How does an antibody grip a surface where oily helical side chains lie beside charged groups and exposed loop backbone? That is the problem posed by this site on a bacterial 4Fe-4S ferredoxin.

Target: MDYEDIKIPRGKVSIIEDRCKGCSFCVEYCPRNVLEMSEYFNKKGYHIPYIKNPGDCVNCNFCEVICPEFAIYIEKLEE

Starting antibody Fv: VH: QVQLVQSGAEVKKPGSSVKVSCKASGGTSNKYFIHWVRQAPGQGLEWIGRIVPVLDITNYNQKFKGRATITADKSTSTAYMELSSLRSEDTAVYYCARQDIPDPNSIGYWGQGTLVTVSS VL: QIQLTQSPSSLSASVGDRVTITCSASSSGYNLYWYQQKPGKAPKAWIYYASNLQSGVPSRFSGSGSGTDYTLTISSLQPEDFATYYCQQDYRRTVTFGGGTKVEIK

H: and L: mark the binder's heavy and light chains, each numbered sequentially, and target residues have no prefix. All structures and binding changes here are computed, not measured in the lab. Each variant is made from and compared with the working design, the best so far.

## Variant 1

Q: Does the binder bind the target better with L:R92→H?

A: No, it is predicted to bind about the same. In CDR-L3, arginine forms a salt bridge with E64 and a hydrogen bond to the I74 backbone. Histidine gives up both but hydrogen-bonds to E64, which may be compensation enough. The edit is not kept.

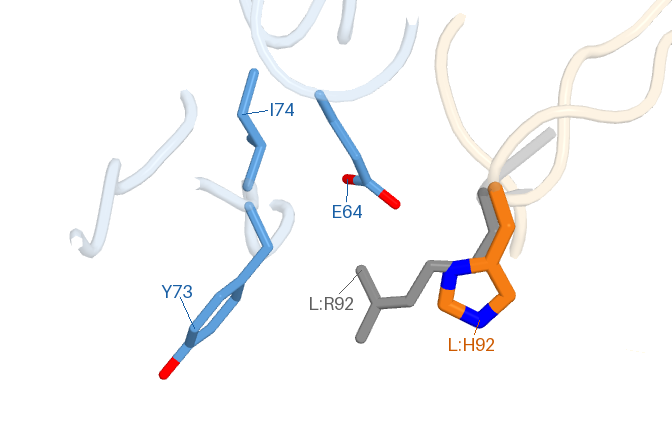
L:R92→H near E64, Y73 and I74, with the old side chain gray, the new one orange and target residues blue. Each close-up shows one of several predicted models, with close polar atoms joined by dashes; the text counts only contacts that most of the models share.

## Variant 2

Q: Is the H:N30→S + H:N105→Q + L:R92→G variant a stronger binder than the working design?

A: No, it is predicted to be weaker. The two asparagines only graze Y29 and C60, whereas glycine removes the side chain that pairs with E64. That loss is a plausible cause, but the variant has no reliable modelled pose to check.

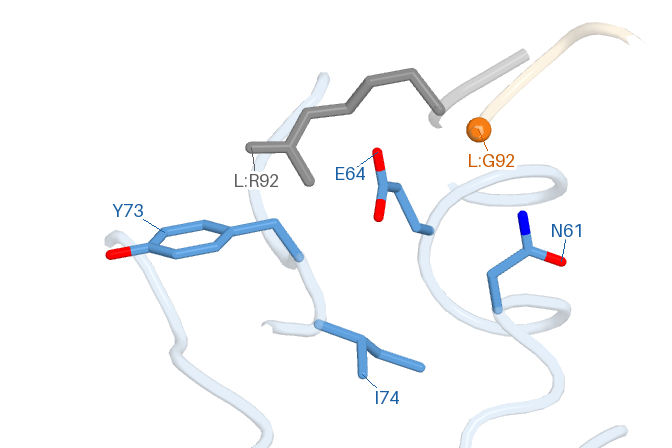
L:R92→G near N61, E64, Y73 and I74.

## Variant 3

Q: Is H:L55→I + H:D100→E + H:N105→G a gain or a loss for binding, in your view?

A: Seemingly a gain, by prediction. Isoleucine in CDR-H2 covers F25, Y29 and I66 as leucine does, and neither new CDR-H3 residue holds a steady contact. Elsewhere, H:K31 reaches F62 and L:N31 gains a hydrogen bond to N59, while H:D103 loses its salt bridge with R32. No single edit can take the credit, and all three carry forward.

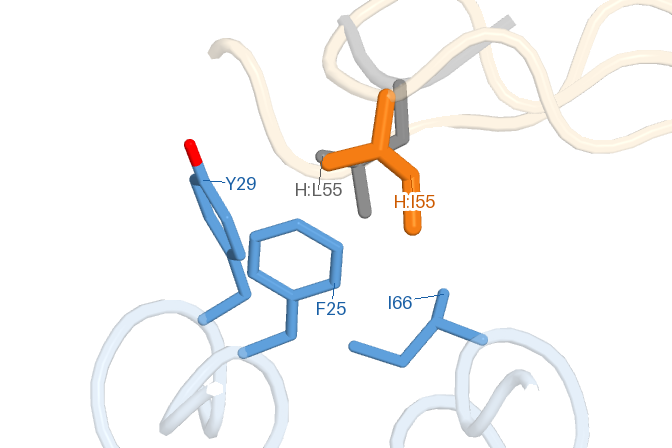
H:L55→I near F25, Y29 and I66.

## Variant 4

Q: Might H:N30→F + L:Y49→K + L:R92→N make this a weaker binder?

A: Yes, it is predicted to be far weaker. The edits put bulk beside Y29, remove the CDR-L2 ring resting on P9 and take away the charge facing E64. Any of these could matter, and the new contacts are too uncertain to say which.

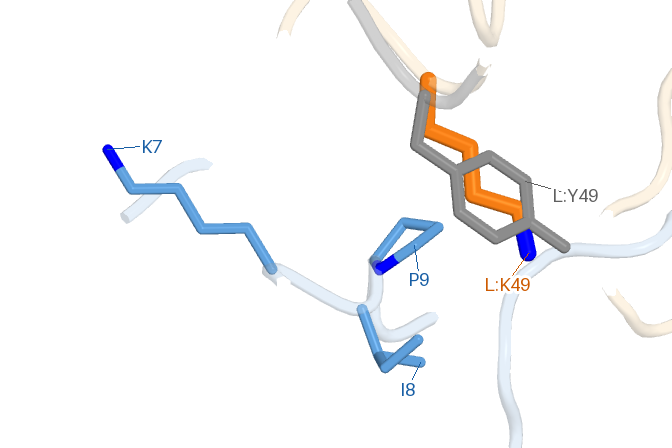
L:Y49→K near K7, I8 and P9, with the variant laid onto the earlier design's pose.

## Variant 5

Q: Is L:R92→D something I'd regret ordering, binding-wise?

A: Probably; predicted binding gets worse. Arginine's links to E64 and the I74 backbone disappear, and aspartate finds no lasting partner. A short, negative side chain is probably a poor neighbour for the E64 carboxylate.

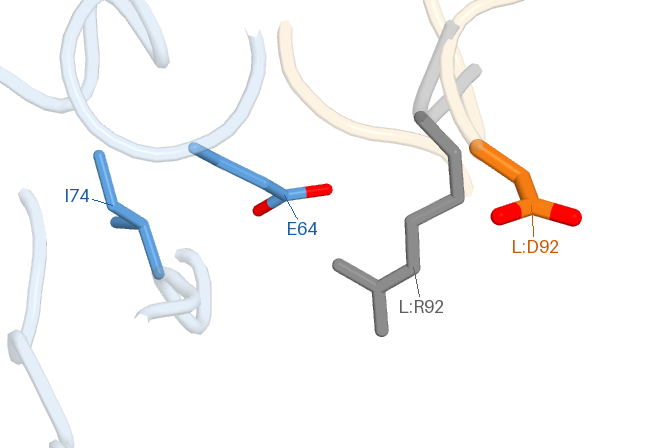
L:R92→D near E64 and I74.

## Variant 6

Q: Does the binder bind the target better with H:P102→K?

A: Yes, it is predicted to bind better. Proline in CDR-H3 rests against P31 and V58, while lysine only brushes P31, so local contacts do not explain the gain. The interface may settle differently: H:K31 gains a hydrogen bond to the E28 backbone, H:V52 trades F62 for Y29, and H:I57 reaches F25. The edit carries forward.

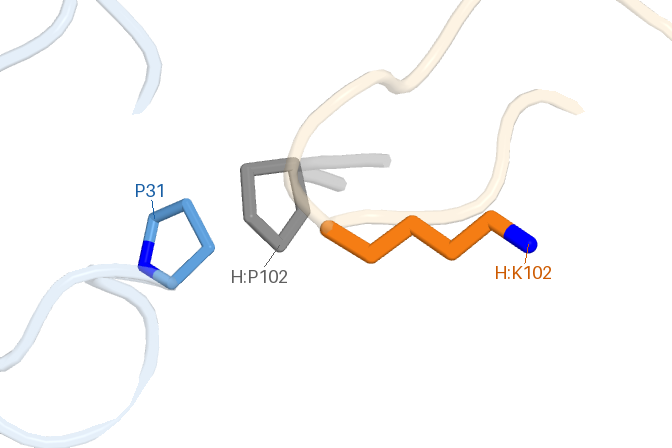
H:P102→K near P31, with the old binder laid onto the new pose.

## Variant 7

Q: Is the H:I55→L + H:K102→P + H:D103→E variant a stronger binder than the working design?

A: No, it is computed to be weaker. Yet each edited position gains contact: leucine adds I66, proline regains its seat on P31 and V58, and glutamate pairs with R32. Meanwhile, H:K31 and H:N59 lose hydrogen bonds to the E28 and V65 backbones. Undoing the helpful lysine edit may contribute, though this variant does not isolate it.

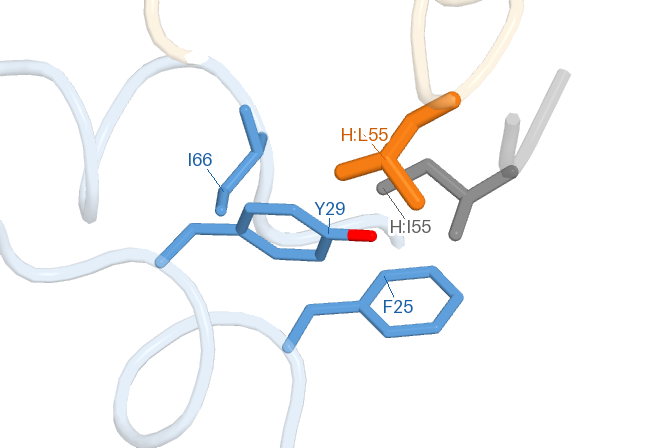
H:I55→L near F25, Y29 and I66.

## Variant 8

Q: Would you call L:D90→N a gain or a loss for binding?

A: Seemingly a gain, as modelled. In the working design, this CDR-L3 aspartate bonds to N61 through its own backbone, whereas asparagine uses its side chain. An amide can both donate and accept hydrogen bonds, which may suit N61. The edit carries forward.

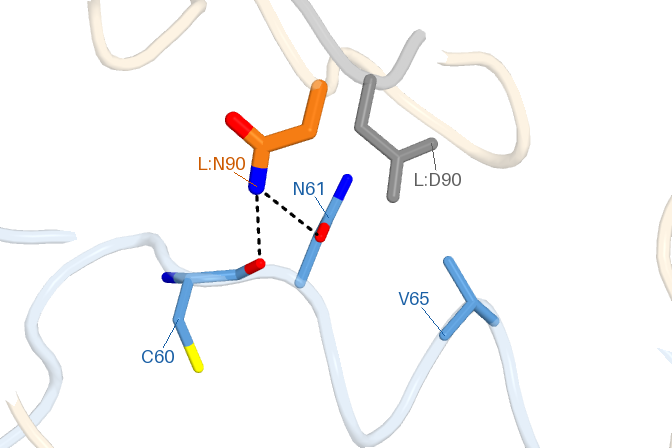
L:D90→N near C60, N61 and V65.

## Variant 9

Q: Could you tell me if H:I55→L makes this a weaker binder?

A: Not weaker, just equivalent in the prediction. Both side chains lie against F25 and Y29, suggesting that these rings accept either branching pattern. The hydrogen bond from L:N90 to N61 also drops out, without evident cost. Isoleucine stays.

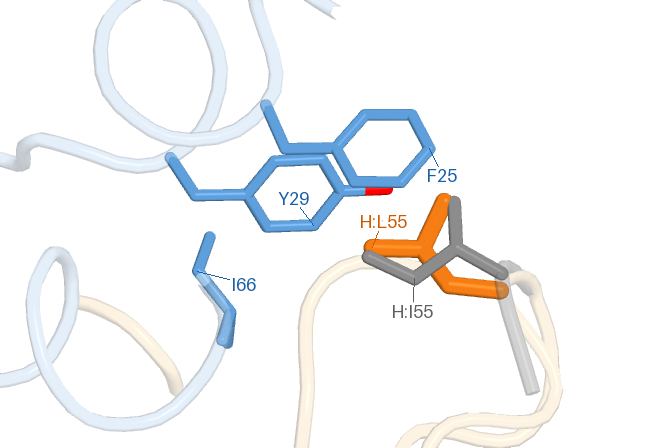
H:I55→L beside F25, Y29 and I66.

## Variant 10

Q: Would I regret ordering H:D103→Q, binding-wise?

A: Probably; binding is expected to get worse. In the current working design, this CDR-H3 aspartate nestles against P31, R32 and V58 and forms a salt bridge with R32. Neutral glutamine keeps P31 and V58 but loses R32, suggesting that the charge matters in this pose. Light-chain hydrogen bonds to N61 and the C67 backbone also go.

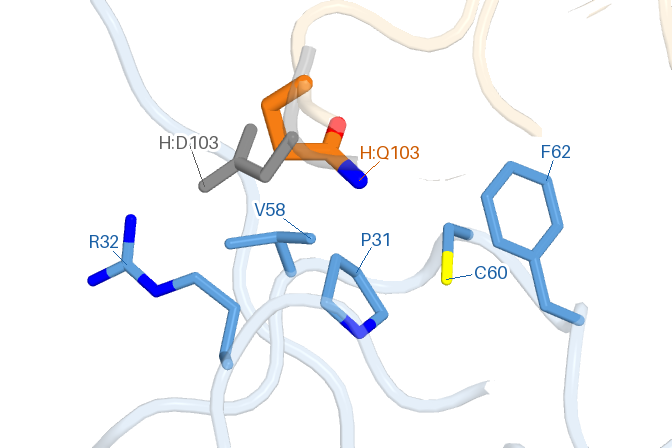
H:D103→Q near P31, R32, V58, C60 and F62.

## Variant 11

Q: Does the binder bind the target better with H:I57→T + H:N59→R + L:Y49→F?

A: No, it is predicted to bind worse. In CDR-H2, threonine gives up isoleucine's packing against F25 and I66, and arginine exchanges a hydrogen bond to the V65 backbone for a glancing touch on F70. Phenylalanine keeps P9 and adds V58. The heavy-chain edits look the likelier causes, but neither is tested alone.

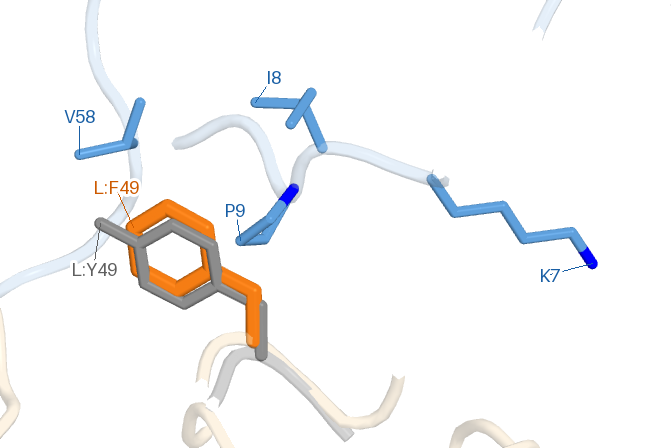
L:Y49→F near K7, I8, P9 and V58.

## Variant 12

Q: Is the H:V54→T + H:I55→L + L:N90→D variant a stronger binder than the working design?

A: No, it is modelled as equivalent. Threonine in CDR-H2 hydrogen-bonds to Y29, which valine hardly reaches, and leucine keeps F25 and Y29. Aspartate returns to bonding N61 through its own backbone. The new Y29 bond may offset that reversal, but the effects cannot be separated. None of the edits is kept.

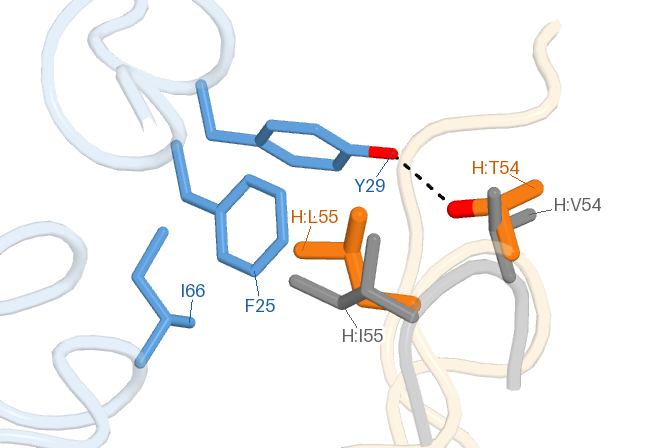
H:I55→L + H:V54→T near F25, Y29 and I66.

## Variant 13

Q: In your view, is H:D103→S a gain or a loss for binding?

A: Seemingly a loss, and the predicted drop is large. Serine loses both the R32 salt bridge and the packing against P31, R32 and V58. Glutamine retains some of that packing and suffers less, so reach probably matters here as well as charge.

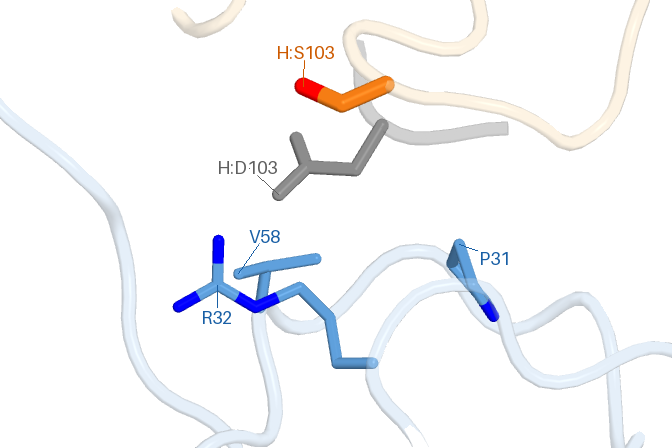
H:D103→S near P31, R32 and V58.

## Variant 14

Q: I was wondering, does H:R50→Y + L:S51→D + L:R92→K make this a weaker binder?

A: Yes, far weaker by prediction. Tyrosine in CDR-H2 preserves contact with V65, and the CDR-L2 aspartate, like serine, only skims K7. Lysine keeps arginine's charge yet loses the E64 salt bridge and the backbone's hydrogen bond to N61. Positive charge alone seems not to secure those contacts, although the other edits may share the blame.

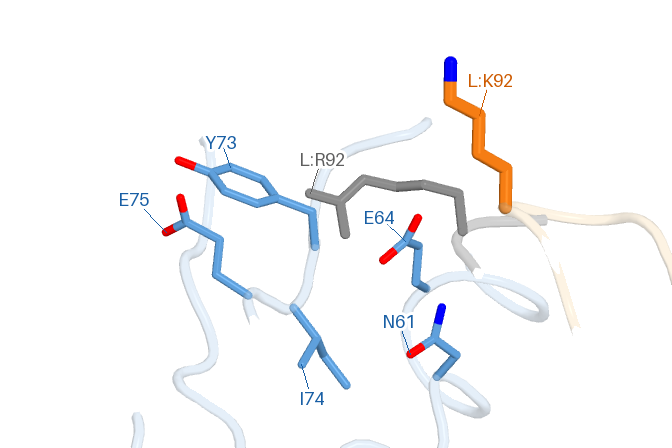
L:R92→K near N61, E64, Y73, I74 and E75.

## Variant 15

Q: Is L:N52→Y + L:R92→Y + L:R93→Y something I'd regret ordering?

A: Probably; computed binding gets worse. In CDR-L2, L:Y52 swaps faint contacts with I6 and K7 for one with R10. In CDR-L3, L:Y92 loses the E64 salt bridge, and L:Y93 lies against E64, V65 and F70 without arginine's hydrogen bonds to the E64, V65 and C67 backbones. Aromatic bulk appears a poor substitute for this polar network.

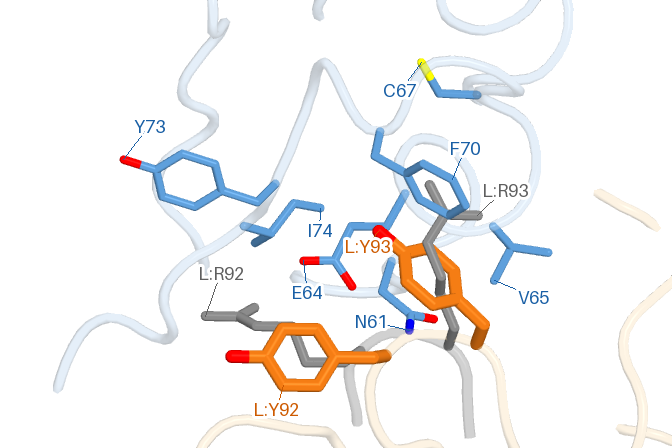
L:R93→Y + L:R92→Y near N61, E64, V65, C67, F70, Y73 and I74.

## What this target wants

The best design is variant 8, which is predicted to bind far better than the start. It carries H:L55→I + H:D100→E + H:P102→K + H:N105→G + L:D90→N.

Final design: VH: QVQLVQSGAEVKKPGSSVKVSCKASGGTSNKYFIHWVRQAPGQGLEWIGRIVPVIDITNYNQKFKGRATITADKSTSTAYMELSSLRSEDTAVYYCARQEIKDPGSIGYWGQGTLVTVSS VL: QIQLTQSPSSLSASVGDRVTITCSASSSGYNLYWYQQKPGKAPKAWIYYASNLQSGVPSRFSGSGSGTDYTLTISSLQPEDFATYYCQQNYRRTVTFGGGTKVEIK

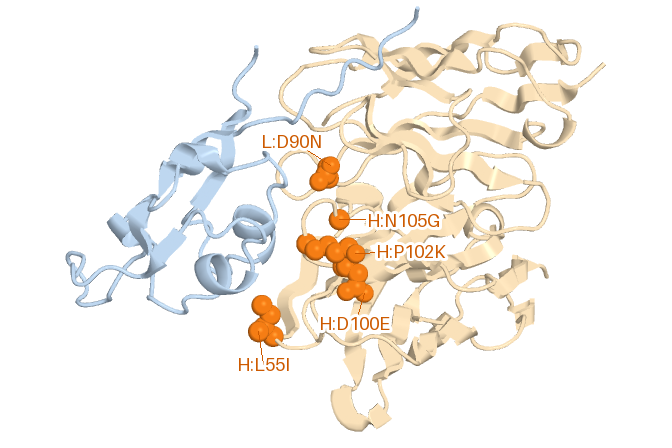
The whole final complex, with the target pale blue, the binder pale orange and side chains that differ from the start as orange spheres.

The predictions favor a hydrophobic cover over the helical residues F25, Y29, F62, V65 and I66, supplied largely by H:F33, H:V52, H:I55, H:I57 and H:I101. Leucine serves about as well as isoleucine at H:55.

Around that patch, they favor well-placed polar partners: aspartate at H:103 for R32, asparagine at L:90 for N61, and a hydrogen-bond donor at L:92 that reaches E64, either arginine or, as tested in the starting design, histidine. H:K31, H:N59, L:N31 and L:R93 engage the target's backbone. Lysine is preferred to proline at H:102 despite touching less.

The predictions argue against glutamine and especially serine at H:103, and against aspartate at L:92. Less certainly, since the evidence comes from combined edits, they discourage stripping away the packing of H:I57 or the hydrogen bonds of H:N59 and L:R93.